# Tuning a minibinder against a Blastopirellula histidine kinase domain

The target is a signal transduction histidine kinase dimerisation/phosphoacceptor domain-containing protein from Blastopirellula, or possibly one domain of it: MTADNGATSADAAARKEQLRQLGHDIKSYLGVVTMGFQALDGAKGDPEEFAELFGIIQEDGIKPLKQTVLDMVKLACEEE

The starting design is an 86-residue minibinder: HDREKEERARVLALEKEELANQVNQFLEQLMEAQRQLSSVKFDPENQDSLEQLKEAYASLAEQLERLADKFIEEFDRKERRRKRRQ

Predicted structure:
């Protein structure tokens, strides 16, 4: 039942699926950033809500986006 | 046989380096945009600055999305070529 540790066609398929998942995550985090900036229009008269939304955009969108892009490059540039 | 393998490995190394350079350029743009966002002062009247940030992030998001799609497409194409040769 347990897969072996050797390099196989299953390893290549797993890496392809990891790259696909990372690409999906990038698009999801970009969505958070986009929707966050749209929400800022609704908060422009409330400085505390404005600051909170900025924090969400940075912590839940931009930071994870940067890490996901780095992970994707690292995975894609690894030699099989 | 062995010569073709070496040529293919060389081409793959160049493609990986070029892709890494493109991603590094996008990361630098994203980091610059993050610095600009962090420097935005909380000013409810700062609508023009907010609009400029929205445009900058939309442009970066579009470029990163194309990069991700291209990267996934390149990987998928390489895997199809490997299967056909086996």
């Amino acid at each position: 039942m347990t897969a072996d540790n050797g390099a196989t066609s299953a390893d290549a398929a797993a890496r392809k699926e990891q790259l696909r998942q990372l690409g999906h995550d990038i698009k999801s985090y970009l969505g958070v950033v986009t929707m966050g900036f749209q929400a800022l229009d609704g908060a422009k008269g409330d400085p505390e809500e404005f600051a909170e939304l900025f924090g969400i955009i940075q912590e839940d969108g931009i930071k994870p986006l940067k890490q996901t892009v780095l992970d994707m490059v690292k995975l894609a540039c690894e030699e099989e | 046989h062995d010569r073709e393998k070496e040529e293919r490995a060389r081409v793959l190394a160049l493609e990986k380096e070029e892709l890494a350079n493109q991603v590094n350029q996008f990361l630098e743009q994203l980091m610059e945009a993050q610095r600009q966002l962090s420097s935005v002062k909380f000013d409810p009247e700062n609508q023009d600055s907010l609009e400029q940030l929205k445009e900058a992030y939309a442009s970066l998001a579009e470029q990163l999305e194309r990069l991700a799609d291209k990267f996934i497409e390149e990987f998928d194409r390489k895997e199809r070529r490997r299967k056909r040769r086996q």

The binder lays two helices along a helical target surface, where hydrophobic residues such as F37, F54, I62, L65 and M72 are bordered by charged ones such as K16, K27, D41 and K66. All structures and outcomes here are computed, so experiments could tell a different story. Each design alters the template, the best binder so far, and is compared with it.

## 1. What does L30I/D69E do?

The modelled interface deteriorates, and the binder cannot be placed reliably. In the template, its L30 rests on target L65 and K66, while D69 grazes target K27. Isoleucine branches nearer the backbone and may fit less well, though the longer glutamate could also matter.

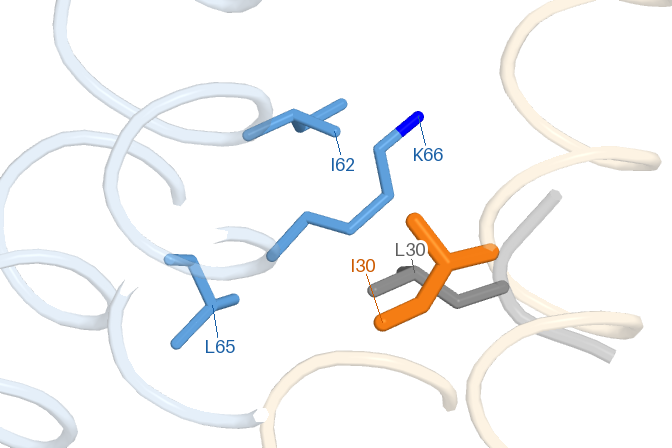
L30I beside target I62, L65 and K66, with the old side chain gray, the new one orange and target residues blue. Only one of the repeated predictions is pictured each time, with dashes for its possible hydrogen bonds; a bond that most other predictions lack is treated as absent in the text.

## 2. How does I72M/D76R fare?

It is a poorer predicted binder, with an uncertain pose. The original I72 lies against target R20, and D76 forms a salt bridge with target K16. Arginine would turn that attraction into repulsion, a plausible but unisolated cause.

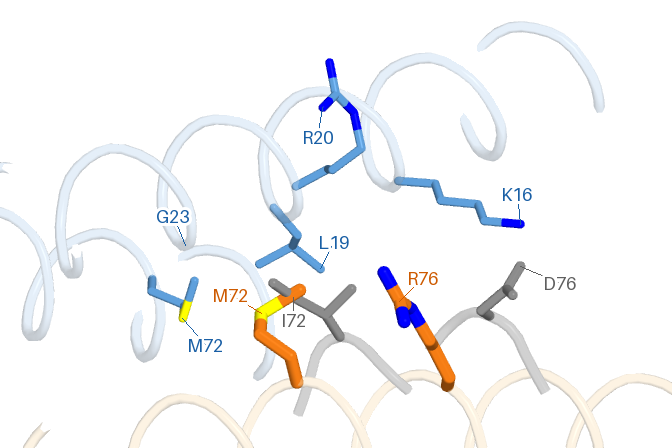
I72M/D76R near target K16, L19, R20, G23 and M72.

## 3. What about L30I/F42V?

The calculation disfavors it and offers no dependable pose. Valine shortens the binder's loop residue that touches target F50. Both designs containing L30I lose ground, which casts suspicion on isoleucine without testing it alone.

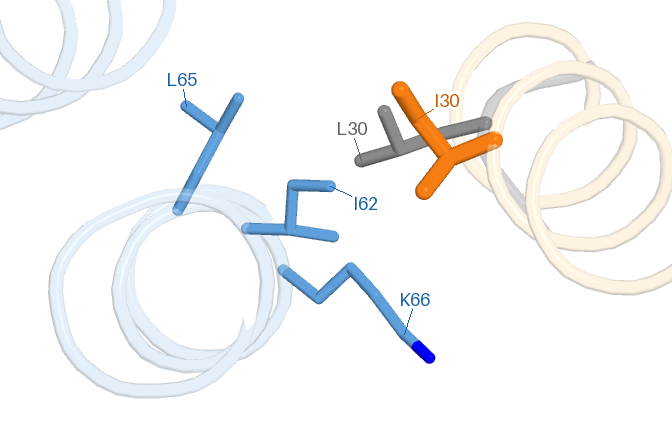
L30I, overlaid on the earlier pose, with target I62, L65 and K66.

## 4. What follows from L50G/F71Y?

Predicted binding is reduced, and the arrangement becomes unclear. Glycine removes the side chain meeting target F37 and tends to loosen helices. Tyrosine brings a hydroxyl to the nonpolar patch of target L19, M72 and A76. Either could be costly.

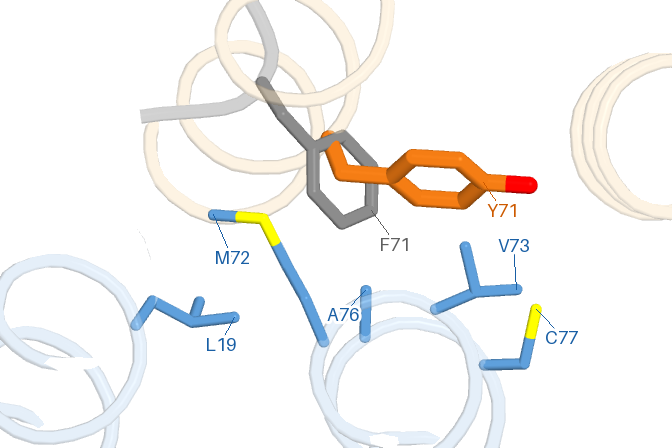
F71Y among target L19, M72, V73, A76 and C77.

## 5. How does K54R/Y57R/L64V compare?

This design is predicted to diminish binding and has no trustworthy placement. Arginine could preserve K54's salt bridge to target D41, but at 57 it puts charge where tyrosine meets target V33, F37 and I62. Valine may also fall short of L64's target partners, L65 and V69.

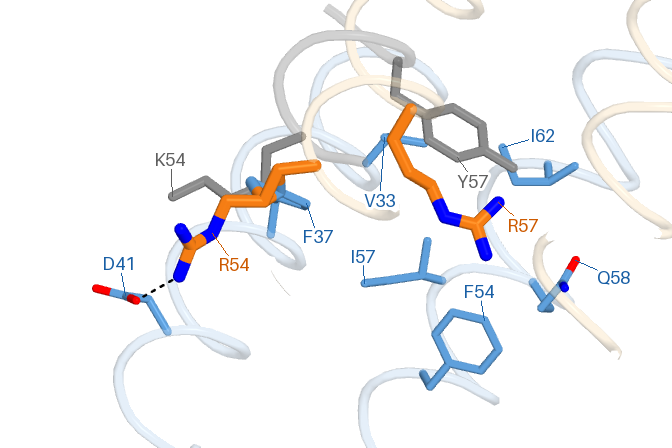
Y57R and K54R with target V33, F37, D41, F54, I57, Q58 and I62.

## 6. What happens with L27E/Y57W?

The modelled interface improves, making this the template. Binder residue 27 trades contact with target L70 for packing on I62 and a salt bridge to K66. W57 keeps tyrosine's partners, reaches target L30 and L65, and hydrogen-bonds to T34. Both the charge pairing and the larger ring may contribute, although binder A68 loses touch with target M72.

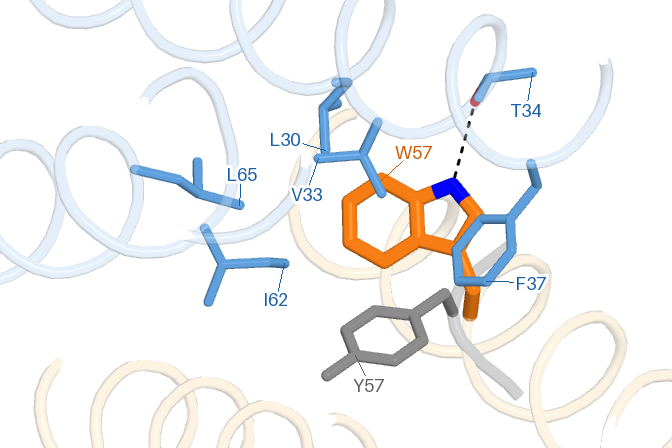
Y57W against target L30, V33, T34, F37, I62 and L65.

## 7. What is the effect of F42M/D69N?

Predicted binding is essentially unchanged, so the template stays. The binder's loop retains target K44 but lets go of P47 and F50, while neutral N69 replaces a salt bridge to target K27 with a hydrogen bond. These particular contacts seem to allow some latitude.

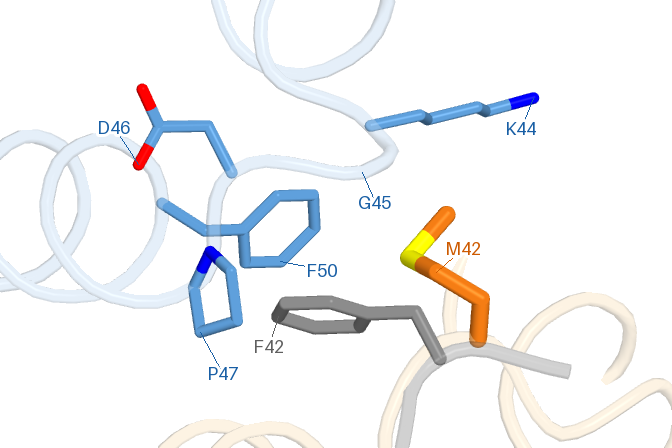
F42M near target K44, G45, D46, P47 and F50.

## 8. Where does L30F/L37F lead?

It gives a better predicted binder and is carried forward. Binder L30, by now facing target F54, Q58 and I62, becomes a ring that also reaches F37 and I57. The binder's new F37 keeps target F50 and F54 as partners. Broad aromatic faces probably suit this phenylalanine-rich patch.

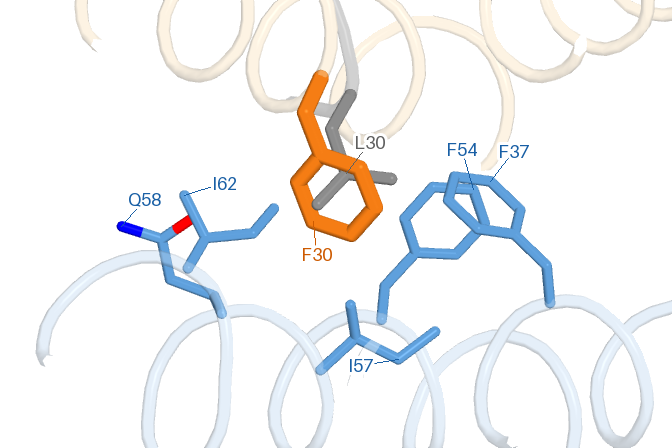
L30F with target F37, F54, I57, Q58 and I62.

## 9. What does L50W/F71I/I72N change?

The calculation rates it about level with the template, which remains. W50 extends beyond target F37 to L40 and F50 and hydrogen-bonds to D41. I71 still meets target L19 and M72, and N72 only skims R20. A gain at one position might be offset at another.

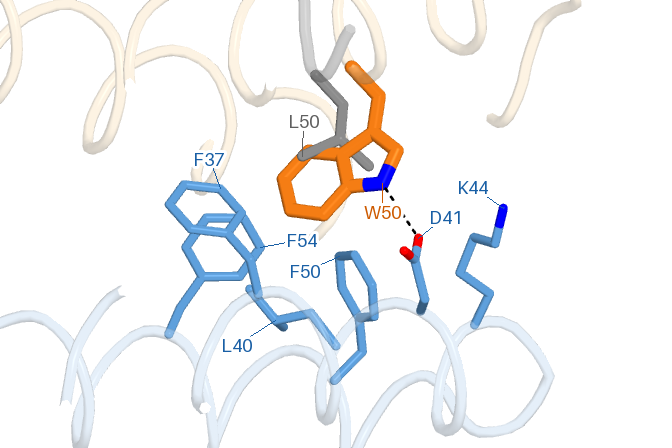
L50W beside target F37, L40, D41, K44, F50 and F54.

## 10. How about A33P/K78E?

Predicted binding is reduced. Binder A33 only brushes target F54, and neither new residue holds a steady contact. Proline may distort the first helix, which would fit the binder's E27 and F30 both losing their packing against target Q58.

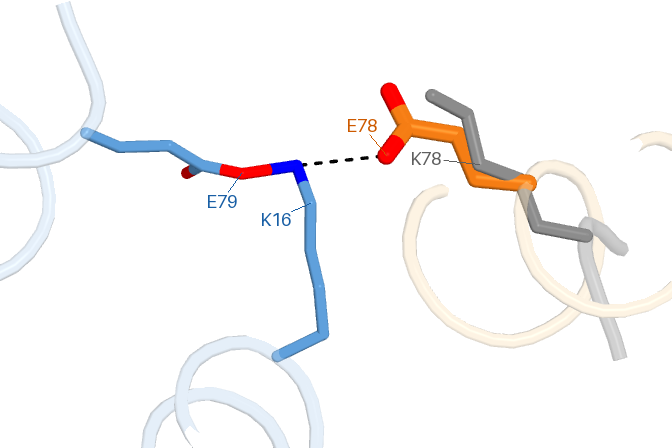
K78E near target K16 and E79, with the old binder overlaid on the new pose.

## 11. What comes of K16N/A61L/K78M?

The modelled interface deteriorates sharply, leaving the pose unresolved. Asparagine lacks the long chain that binder K16 lays on target V73 and A76. Leucine might crowd target L30, which A61 just reaches, while K78 has no lasting contact to lose.

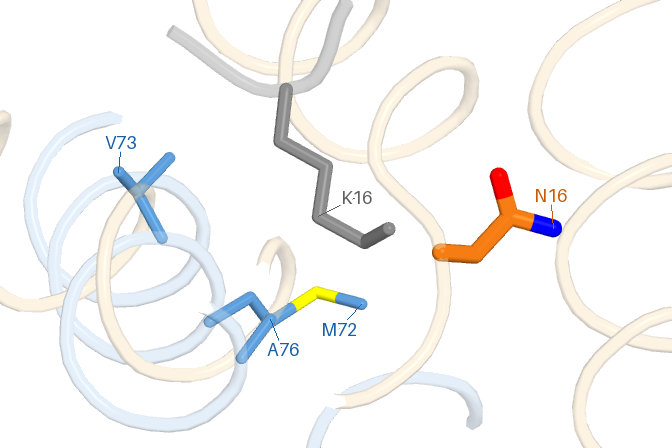
K16N, superimposed on the earlier pose, with target M72, V73 and A76.

## 12. How does L53Q/I72M perform?

It is disfavored by the calculation. Binder residue 53 still meets target F37, and the new methionine sits more closely against target R20. The contacts show no obvious loss, though polar glutamine may be a poorer partner for the ring.

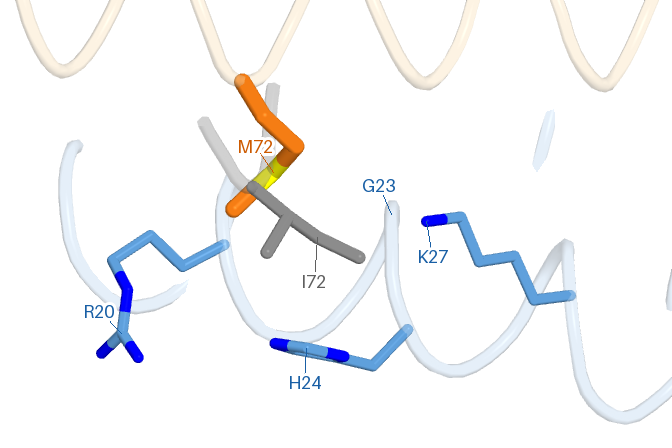
I72M alongside target R20, G23, H24 and K27.

## 13. What does K54N/K78V bring?

It is a much poorer predicted binder, with no reliable pose. Binder K54 lies across target F37 and pairs with D41, and short, neutral asparagine is ill suited to both jobs. That seems the likelier cause, but every design replacing K78 also fares worse, so its role remains open.

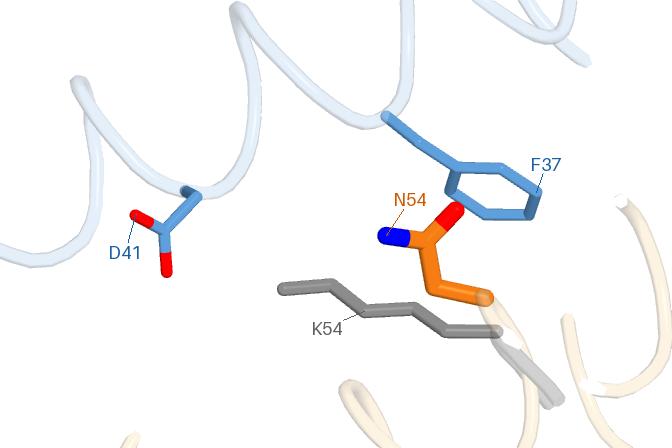
K54N with target F37 and D41.

## 14. What results from K41G/L50W?

Predicted binding is improved, and this becomes the template. W50 again adds target L40, F50 and a hydrogen bond to D41 to leucine's contact with F37. Binder residue 41 stays clear of the target, but glycine could ease the loop's turn, so tryptophan cannot take sole credit.

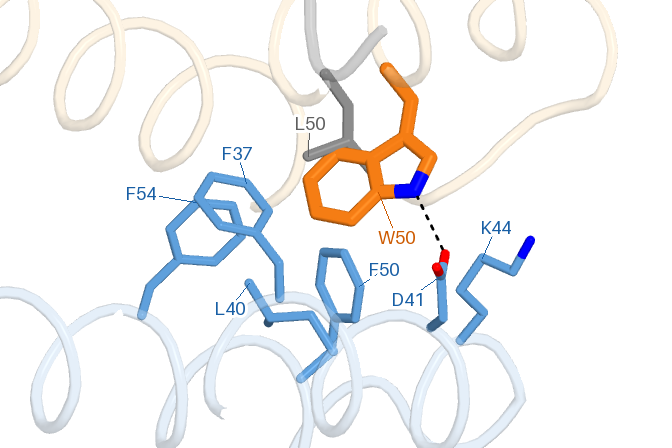
L50W amid target F37, L40, D41, K44, F50 and F54.

## 15. What about N21E/Q34N/R66K?

Predicted binding holds about steady, and the template is retained. Binder positions 21 and 66 make no persistent target contact, while N34 touches target F54 just as glutamine does.

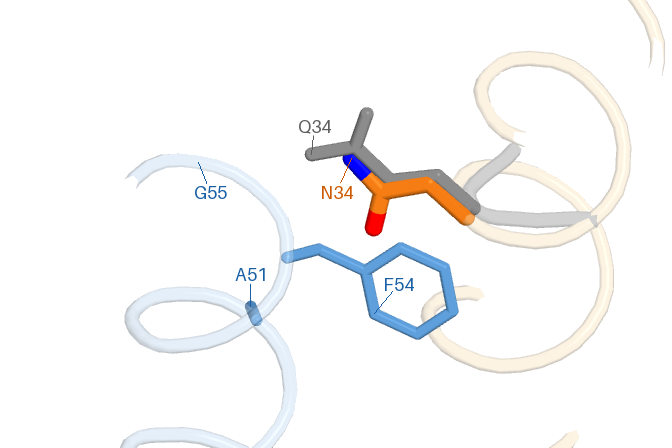
Q34N near target A51, F54 and G55.

## 16. How does A68V/F75A/E79L turn out?

The trio is predicted to boost binding and is adopted. V68 keeps target G23 and I26 and exchanges K27 for M72. Residue 75 shifts from target R20 to K16, and L79 reaches target A12 and A13, where glutamate had no steady hold. This added nonpolar packing may outweigh the binder's lost contacts, including F71 with target L19.

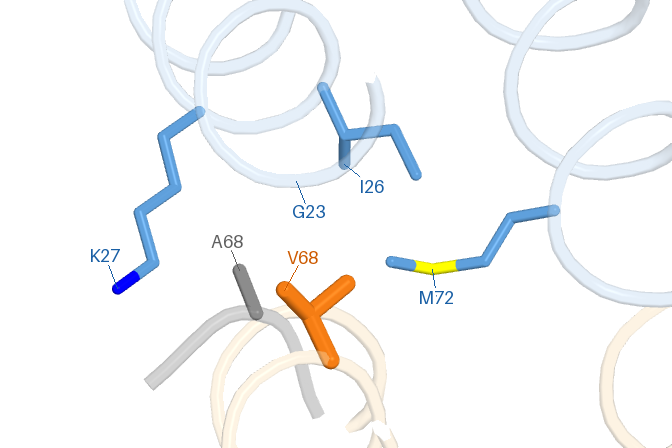
A68V against target G23, I26, K27 and M72.

## 17. What does Q25A/R82A/K83I do?

The calculation favors it, and it takes over as template. Binder residue 25 stays off the interface, 82 moves from target A12 to S9, and 83 still only grazes S9. These contacts explain little; alanine's helix preference or the reduced positive charge might help.

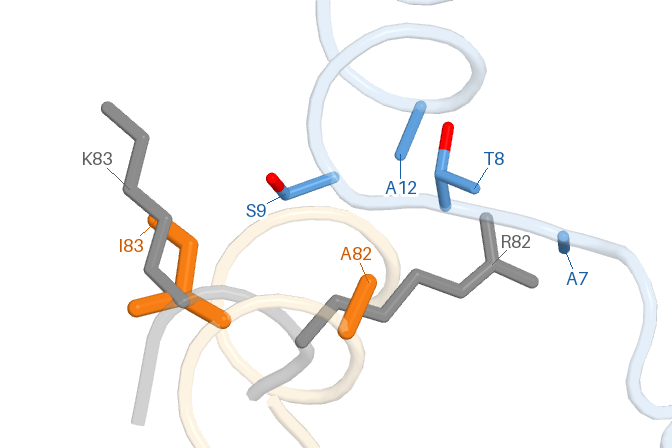
R82A/K83I near target A7, T8, S9 and A12.

## What the target wants

The best design overall is design 17, a far better predicted binder than the start, with a confidently modelled interface: HDREKEERARVLALEKEELANQVNAFEEQFMEAQRQFSSVGFDPENQDSWEQLKEAWASLAEQLERLVDKFIEEADRKLRRAIRRQ

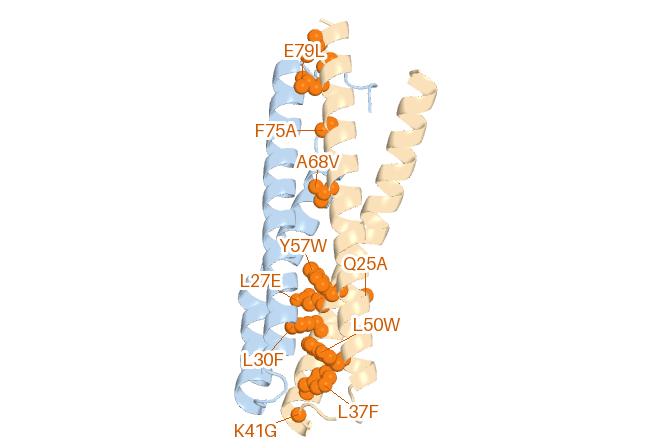
The final complex, with the target pale blue, the binder pale orange and side chains that differ from the start as orange spheres.

The predictions favor large aromatics around the target's F37, F50 and F54: phenylalanine at binder positions 30 and 37, and tryptophan at 50 and 57, where it also hydrogen-bonds to target D41 and T34, respectively. Further along, they favor aliphatic packing, with binder L64 on target L65 and V69, V68 on I26 and M72, and L79 on A12 and A13.

Around this core, the favored design pairs opposite charges: binder E27 with target K66, K54 with D41, and D76 with K16. The binder's own K16 supplies a long chain against target V73 and A76.

The calculations argue against shortening binder K16 or K54, reversing the charge at 76, placing isoleucine at 30 or polar residues at 53, charging position 57, and putting proline at 33 or glycine at 50. Every substitution is tested alongside others, so these preferences remain inferences.